Engineer: The target is a winged helix-turn-helix domain-containing protein from unclassified Elusimicrobiota.

Target sequence: METTIGLYAGKIWEYLTRHPKVDVMKLKFELNITSSVLFMAVGWLAREDKISLTQDKNTLFIGLKK

Starting nanobody, numbered sequentially along the chain: QVQLQESGGGLVQAGGSLRLSCTTSGFTSSVIALSWFRQAPGEEREFVGAILAVVGYADYADSVKGRFTISRDNAKNTFYLQMNSLKTEDTAVYYCAKLGPDPDSGGGSPKMYWGQGTQVTVSS

Predicted structure:
């Protein structure tokens, strides 16, 4: 689990360098990952202060932190 | 020491409701993401749902979507799994889990932390 989470944290980071702001469900679809892996990887990146999270109604957006 | 403790499990009739609690302690920073899993006898551990606590955004396995809801106490130490319209196939040991820093790596690597589990039994 931890190795998979680290791998996908890197993949999410790389995706965001090309798509600076993305809907979390689009990210899940594009990376073909489970919600478990996605939420843990996003949580890890947020703990490392590498991403921003913005919620607009039912949509969560993920972006790179400046 | 990091700890997660589930509670609130028990025996409930199909169609009923039950609320599980997950108390978190020993973490040096706020819990950002928390997940619920379940495991029935002879099966692999199955994802139930997760929440990004900082924004309150949650997602769920298709099998429980619309019936289960994850929430957090205002004191920030306790997460809940509200289970409504329970079915016999929901019978399992339920675990909460979170990701945190691995002290053996100096905190640079992630580690998954698990609770001990709480039994939920749904009778027909």
């Amino acid at each position: 689990m931890e190795t998979t989470i680290g791998l996908y944290a890197g993949k999410i980071w790389e995706y965001l360098t090309r798509h600076p702001k993305v809907d979390v469900m689009k990210l899940k679809f594009e990376l073909n990952i489970t919600s478990s892996v996605l939420f843990m990887a996003v949580g890890w990146l947020a703990r490392e202060d590498k991403i921003s999270l913005t919620q607009d109604k039912n949509t969560l957006f993920i972006g790179l932190k400046k | 020491q990091v700890q997660l403790q589930e509670s609130g499990g028990g025996l409930v009739q199909a169609g009923g409701s039950l609320r599980l609690s997950c108390t978190t302690s020993g973490f040096t920073s706020s819990v950002i993401a928390l997940s619920w899993f379940r495991q029935a006898p002879g099966e692999e551990r199955e994802f139930v749902g997760a929440i990004l606590a900082v924004v309150g955004y949650a997602d769920y396995a298709d099998s429980v979507k619309g019936r289960f809801t994850i929430s957090r106490d205002n004191a920030k130490n306790t997460f809940y799994l509200q289970m409504n319209s329970l079915k016999t196939e929901d019978t399992a040991v339920y675990y909460c889990a979170k990701l945190g820093p691995d002290p053996d790596s100096g905190g640079g690597s992630p580690k998954m932390y698990w609770g001990q589990g709480t039994q939920v039994t749904v009778s027909s």

Analyst: All the structures and binding effects here come from computation, not from measurement.

Engineer: The first variant changes binder Asp59 to Thr in CDR2. The aspartate forms a salt bridge with target Lys28, hydrogen bonds to target Ser35 and touches Phe39. What happens?

Analyst: Predicted binding is about the same, so the starting design remains the running best. Threonine keeps only the contact with target Phe39, and binder Phe47 loses target Ser35. The polar interactions may add little net benefit, perhaps because they replace similar ones with water.

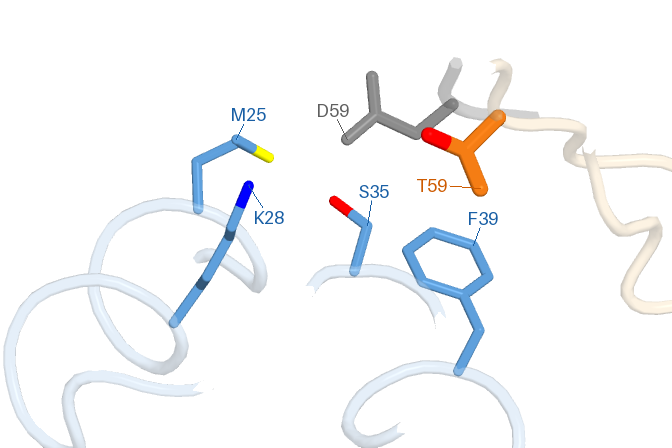
Asp59 to Thr, with the old side chain in gray, the new one in orange, and target Met25, Lys28, Ser35 and Phe39 in blue. Here and below, any dashes link polar atoms that lie close in one sampled model; the text counts only contacts that most of the models share.

Engineer: What about Leu99 to Val in CDR3? The leucine lies against target Ile5, Met40 and Trp44.

Analyst: That variant is predicted to bind better and becomes the running best. Valine keeps the same partners, while binder Pro110 gains target Ile5 and Gly6 and binder Ile32 loses Gly43. The shorter side chain probably lets the loop settle closer to this hydrophobic patch.

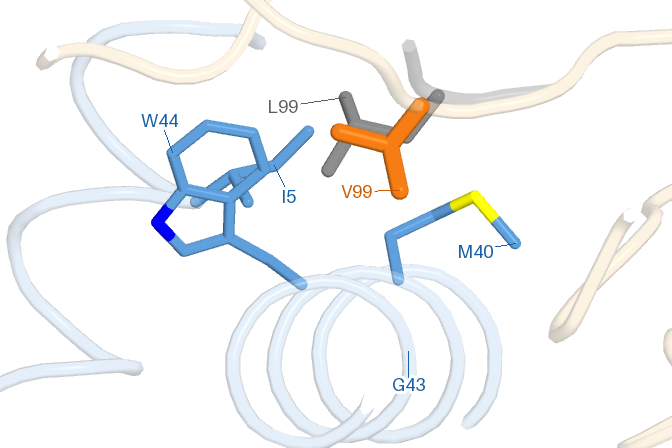
Leu99 to Val, with target Ile5, Met40, Gly43 and Trp44.

Engineer: Also in CDR3, Pro101 now rests on target Trp44 and Arg47. How does Pro101 to Tyr fare?

Analyst: It ranks far lower, and proline stays. Tyrosine touches the same residues and binder Ile32 regains target Gly43, so the contacts don't explain the drop. Proline's ring restricts the backbone and may hold the loop in a useful shape.

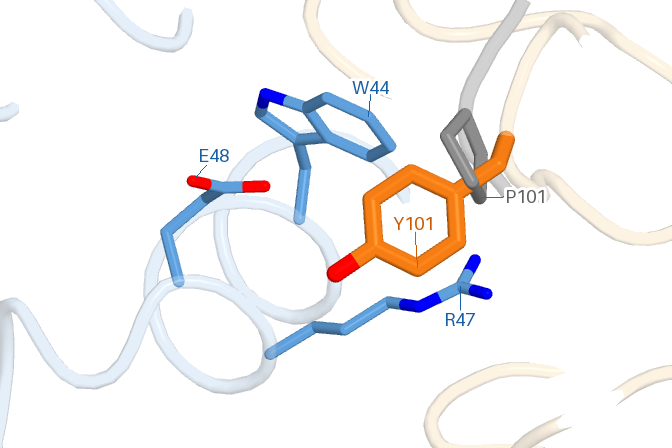
Pro101 to Tyr, with target Trp44, Arg47 and Glu48.

Engineer: Met112 in CDR3 contacts target Met1, Glu2, Ile5 and Met40, and has a backbone hydrogen bond to Glu2. What does Met112 to Ile do?

Analyst: The substitution is computed to be favorable and joins Val99 in the running best. Isoleucine preserves all those interactions, and the binder's framework Phe37 gains target Met40. A branched, less flexible side chain may fill the same space while giving up less freedom on binding.

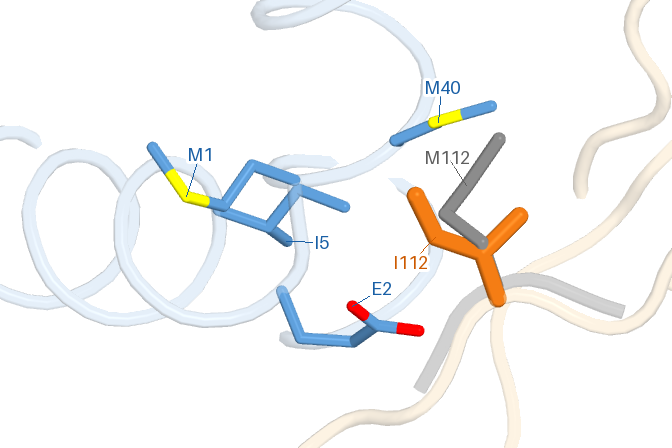
Met112 to Ile, with target Met1, Glu2, Ile5 and Met40.

Engineer: With Ile112 in place, what comes of binder Pro101 to Tyr? The proline still meets target Trp44 and Arg47.

Analyst: Predicted binding is again far weaker, so it is dropped. Tyrosine keeps both partners, while binder Val99 loses target Ile5. The same result in both backgrounds suggests a need for proline's shape, or too little room for tyrosine.

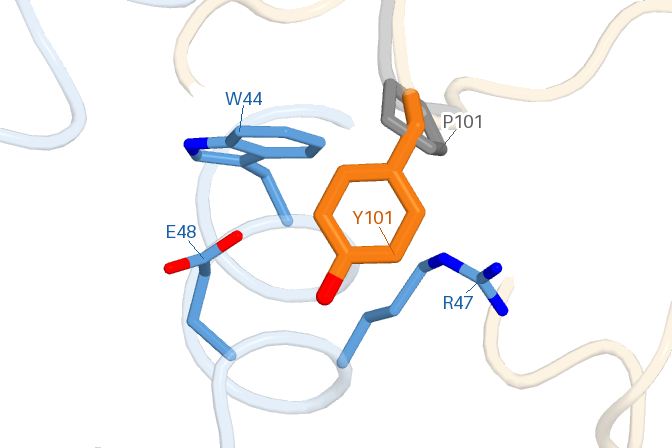
Pro101 to Tyr in the Ile112 background, with target Trp44, Arg47 and Glu48.

Engineer: In CDR2, Tyr57 sits against target Val24, Phe39, Gln55 and Leu60. And Tyr57 to Phe?

Analyst: It ranks about level with the running best, which keeps tyrosine. Phenylalanine holds target Val24, Phe39 and Leu60 and trades Gln55 for Met25, while binder Val99 loses Ile5. The hydroxyl seems dispensable on this mostly nonpolar surface.

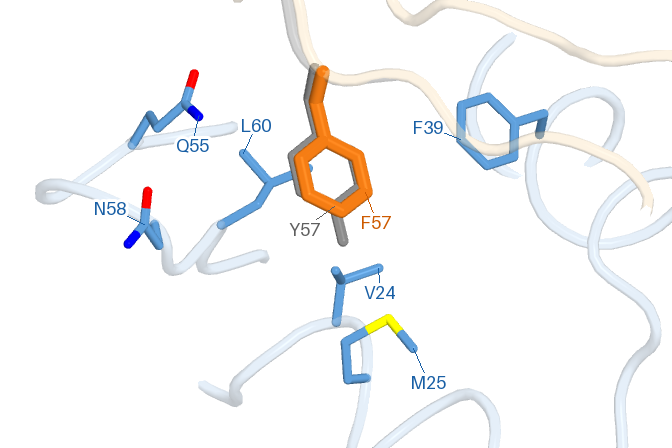
Tyr57 to Phe, with target Val24, Met25, Phe39, Gln55 and Leu60.

Engineer: Pro110 in CDR3 touches target Ile5, Gly6 and Trp44. How does Pro110 to Arg compare?

Analyst: It is predicted to bind far worse and is left out. The arginine cannot be placed reliably, so its contacts are unknown. A long, charged side chain plausibly suits this nonpolar spot less than a compact ring does, and the loop may also lose stiffness.

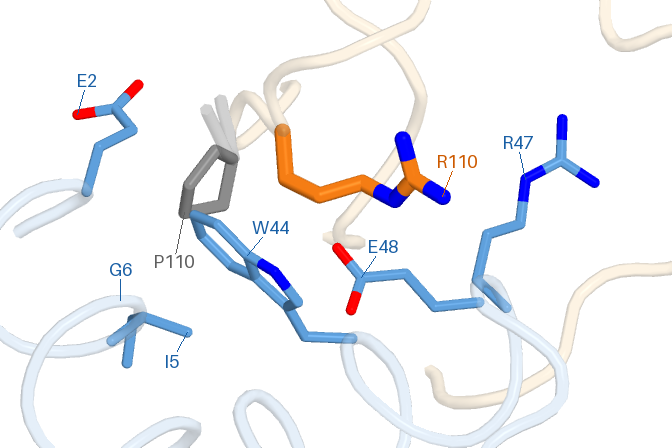
Pro110 to Arg, with target Glu2, Ile5, Gly6, Trp44, Arg47 and Glu48.

Engineer: Over in CDR1, Ile32 contacts Ala46 and Arg47 on a target helix. What follows from Ile32 to Tyr?

Analyst: Predicted binding is stronger, and the running best now carries Tyr32, Val99 and Ile112. Tyrosine reaches target Gly43 as well as Ala46 and Arg47. Elsewhere, binder Lys111 gains target Glu2 and binder Val99 loses Ile5. Glycine leaves a shallow hollow on a helix, which a flat ring probably covers better than isoleucine can.

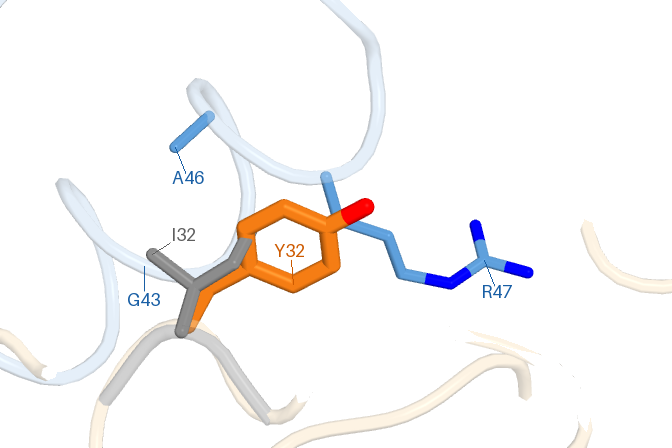
Ile32 to Tyr, with target Gly43, Ala46 and Arg47.

Engineer: The binder's own Ser35, in CDR1, only grazes target Met40. What about Ser35 to Ile?

Analyst: The ranking is essentially unchanged, and serine stays. Isoleucine makes fuller contact with target Met40, but binder Asp59 loses its salt bridge to Lys28 and binder Lys111 loses Glu2. The gain and the losses may cancel.

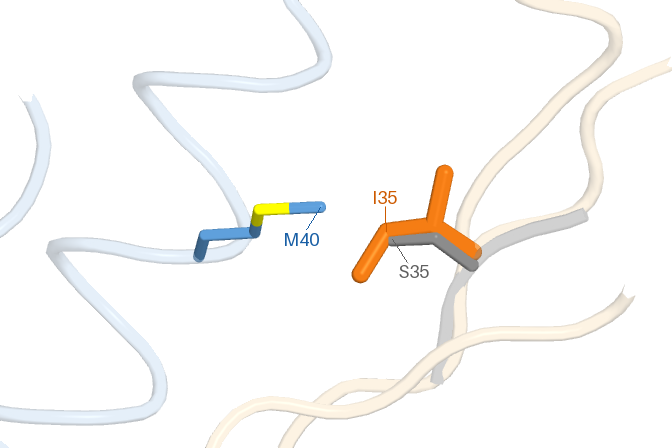
Binder Ser35 to Ile, with target Met40.

Engineer: Gly100 in CDR3 makes slight contact with target Trp44. How does Gly100 to Met turn out?

Analyst: It is computed to be unfavorable, so glycine is retained. Methionine only brushes target Trp44 and Arg47, and binder Lys111 loses Glu2. The side chain finds little to bury itself against, and the loop may rely on glycine's backbone freedom.

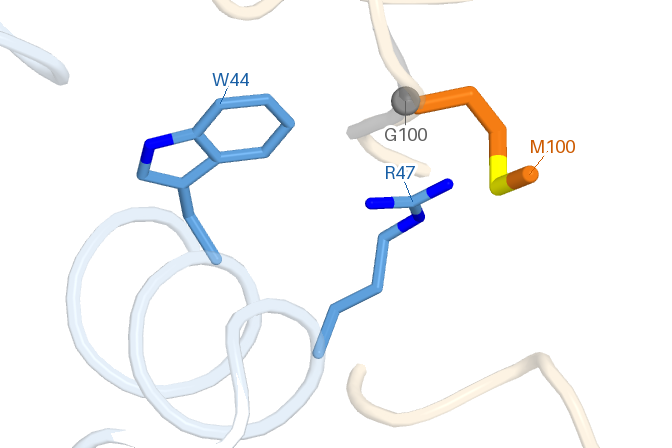
Gly100 to Met, with target Trp44 and Arg47.

Engineer: Ile51 in CDR2 is just within reach of target Phe39. What is the effect of Ile51 to Trp?

Analyst: That variant ranks far lower and is set aside. Tryptophan's contact with Phe39 is still marginal. Binder Val55 gains target Leu60 and binder Tyr57 loses Gln55, which hardly explains so large a drop. This position usually faces into the nanobody's core, where a bulky ring could distort CDR2.

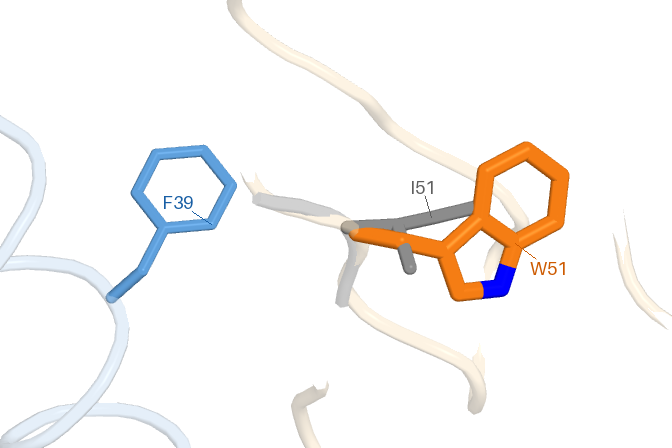
Ile51 to Trp, with target Phe39.

Engineer: At the base of CDR3, Ala97 lightly touches target Met40. And Ala97 to Leu?

Analyst: It is predicted to bind worse, so alanine remains. Leucine does press against Met40, binder Ala33 gains target Phe39 and Met40, and binder Ser35 hydrogen bonds to target Ser36. However, binder Phe37, Tyr57 and Val99 lose target Met40, Gln55 and Trp44, respectively. The added bulk seems to shift the interface at the expense of more useful contacts.

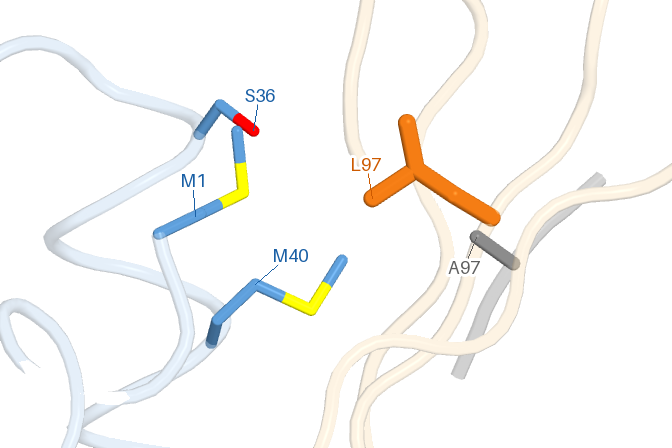
Ala97 to Leu, with target Met1, Ser36 and Met40.

Engineer: Back at binder Ser35, with its faint contact to target Met40, what does Ser35 to Phe give?

Analyst: Predicted binding holds about steady, and the running best is unchanged. The ring meets target Phe39 and Met40. Binder Val99 trades target Trp44 for Ile5, while binder Phe37 loses Ser36 and binder Pro110 loses Gly6. As with isoleucine, a larger residue here appears to redistribute contacts without a net gain.

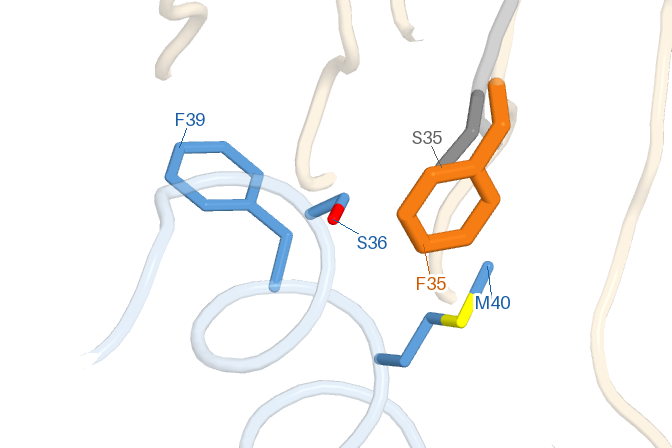
Binder Ser35 to Phe, with target Ser36, Phe39 and Met40.

Engineer: Ala50 in CDR2 lies against target Phe39. How does Ala50 to Leu do?

Analyst: It is computed to be strongly unfavorable and is not kept. Leucine still meets Phe39, but binder Phe37, Phe47 and Tyr57 lose target Ser36, Ser35 and Val24, respectively. Alanine's methyl group probably fills the available space already, so leucine wedges the surfaces apart.

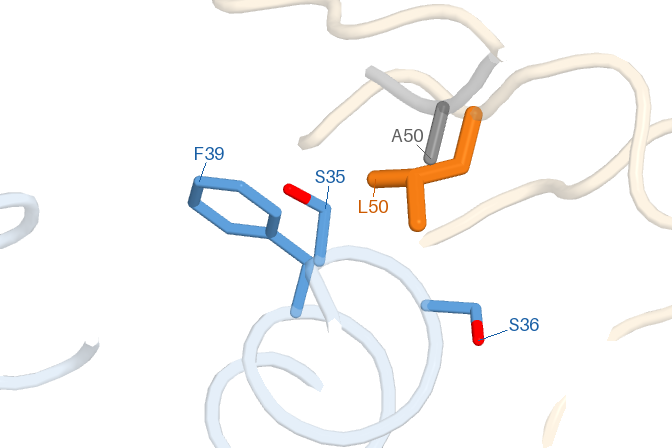
Ala50 to Leu, with target Ser35, Ser36 and Phe39.

Engineer: Val99 in CDR3 currently contacts target Met40 and Trp44. What about Val99 to Leu, which restores the starting residue?

Analyst: Predicted binding is much weaker, and valine stays. Leucine keeps both partners, binder Ala33 gains target Phe39 and Met40, and binder Ser35 hydrogen bonds to target Ser36. Meanwhile binder Phe37, Tyr57 and Pro110 lose target Met40, Gln55 and Gly6, respectively. This resembles the shift with leucine at 97, and both directions of the swap suggest that valine's size fits better.

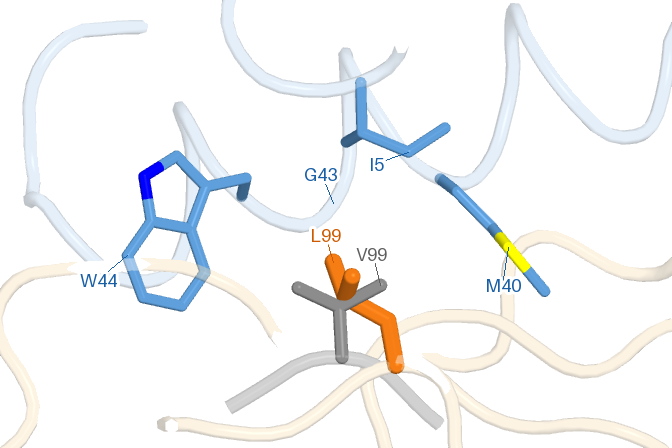
Val99 to Leu, with target Ile5, Met40, Gly43 and Trp44.

Engineer: Tyr57 in CDR2 now spans target Val24, Met25, Phe39, Gln55 and Leu60. What happens with Tyr57 to Val?

Analyst: It ranks lower, so tyrosine is retained. Valine reaches only Leu60, although binder Val55 also gains that residue and binder Asp59 adds contact with target Ser35. Since phenylalanine was tolerated earlier, the broad aromatic ring is probably what matters.

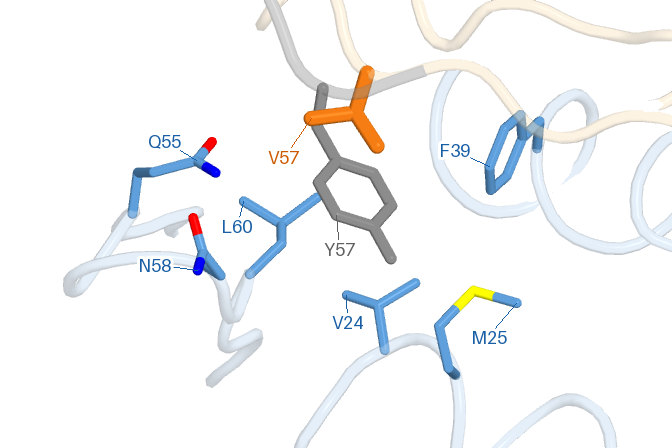
Tyr57 to Val, with target Val24, Met25, Phe39, Gln55 and Leu60.

Engineer: Lys111 in CDR3 rests against target Glu2. How does Lys111 to Gly fare?

Analyst: It is predicted to bind much worse, and lysine stays. Glycine scarcely reaches Glu2, while binder Val55 gains target Leu60. The lysine had no modelled salt bridge, but its packing and positive charge may help beside the glutamate. Glycine could also loosen the backbone between binder Pro110 and Ile112.

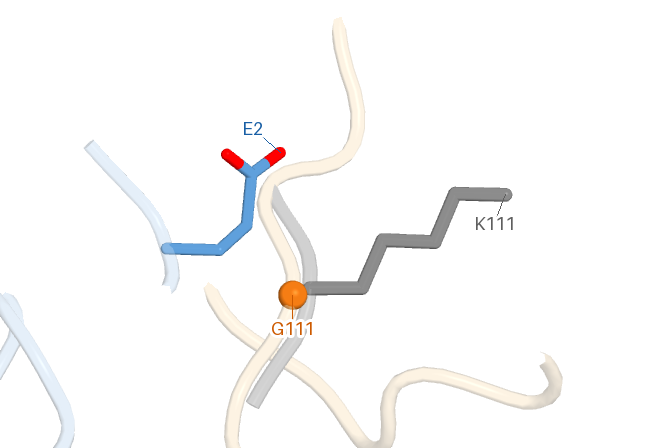
Lys111 to Gly, with target Glu2.

Engineer: Which design is best overall?

Analyst: The one combining Ile32 to Tyr, Leu99 to Val and Met112 to Ile. It ranks far higher than the start, and its interface is predicted with moderate confidence.

Final sequence: QVQLQESGGGLVQAGGSLRLSCTTSGFTSSVYALSWFRQAPGEEREFVGAILAVVGYADYADSVKGRFTISRDNAKNTFYLQMNSLKTEDTAVYYCAKVGPDPDSGGGSPKIYWGQGTQVTVSS

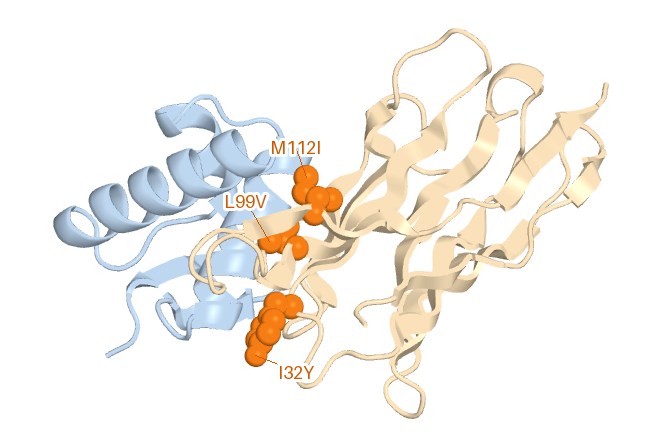
The whole final complex, with the target in pale blue, the binder in pale orange, and binder Tyr32, Val99 and Ile112 as orange spheres.

Engineer: So what does this target want from a binder?

Analyst: The predictions favor closely fitted, mostly nonpolar side chains along the target helix bearing Phe39, Met40 and Trp44. In CDR3, that means a compact valine at 99 against Met40 and Trp44, isoleucine at 112 against Met40 and the target's N-terminal residues, and prolines at 101 and 110 beside Trp44.

Aromatic rings are favored on the broader surfaces: tyrosine at binder position 32 over target Gly43, Ala46 and Arg47, and tyrosine or phenylalanine at 57 across target Val24, Phe39 and Leu60. Binder position 50 does better with a small alanine facing Phe39. Binder Phe37, Phe47, Leu52 and Val55 also line the interface, though no variant tests them. Binder position 35 tolerates larger hydrophobic residues without benefit, and 59 can give up its salt bridge for threonine.

The predictions disfavor extra bulk at binder positions 50, 51, 97, 99 and 100, large replacements for the prolines, removing the ring at 57, and glycine in place of Lys111. Above all, they favor side chains that fit without displacing their neighbors from the target.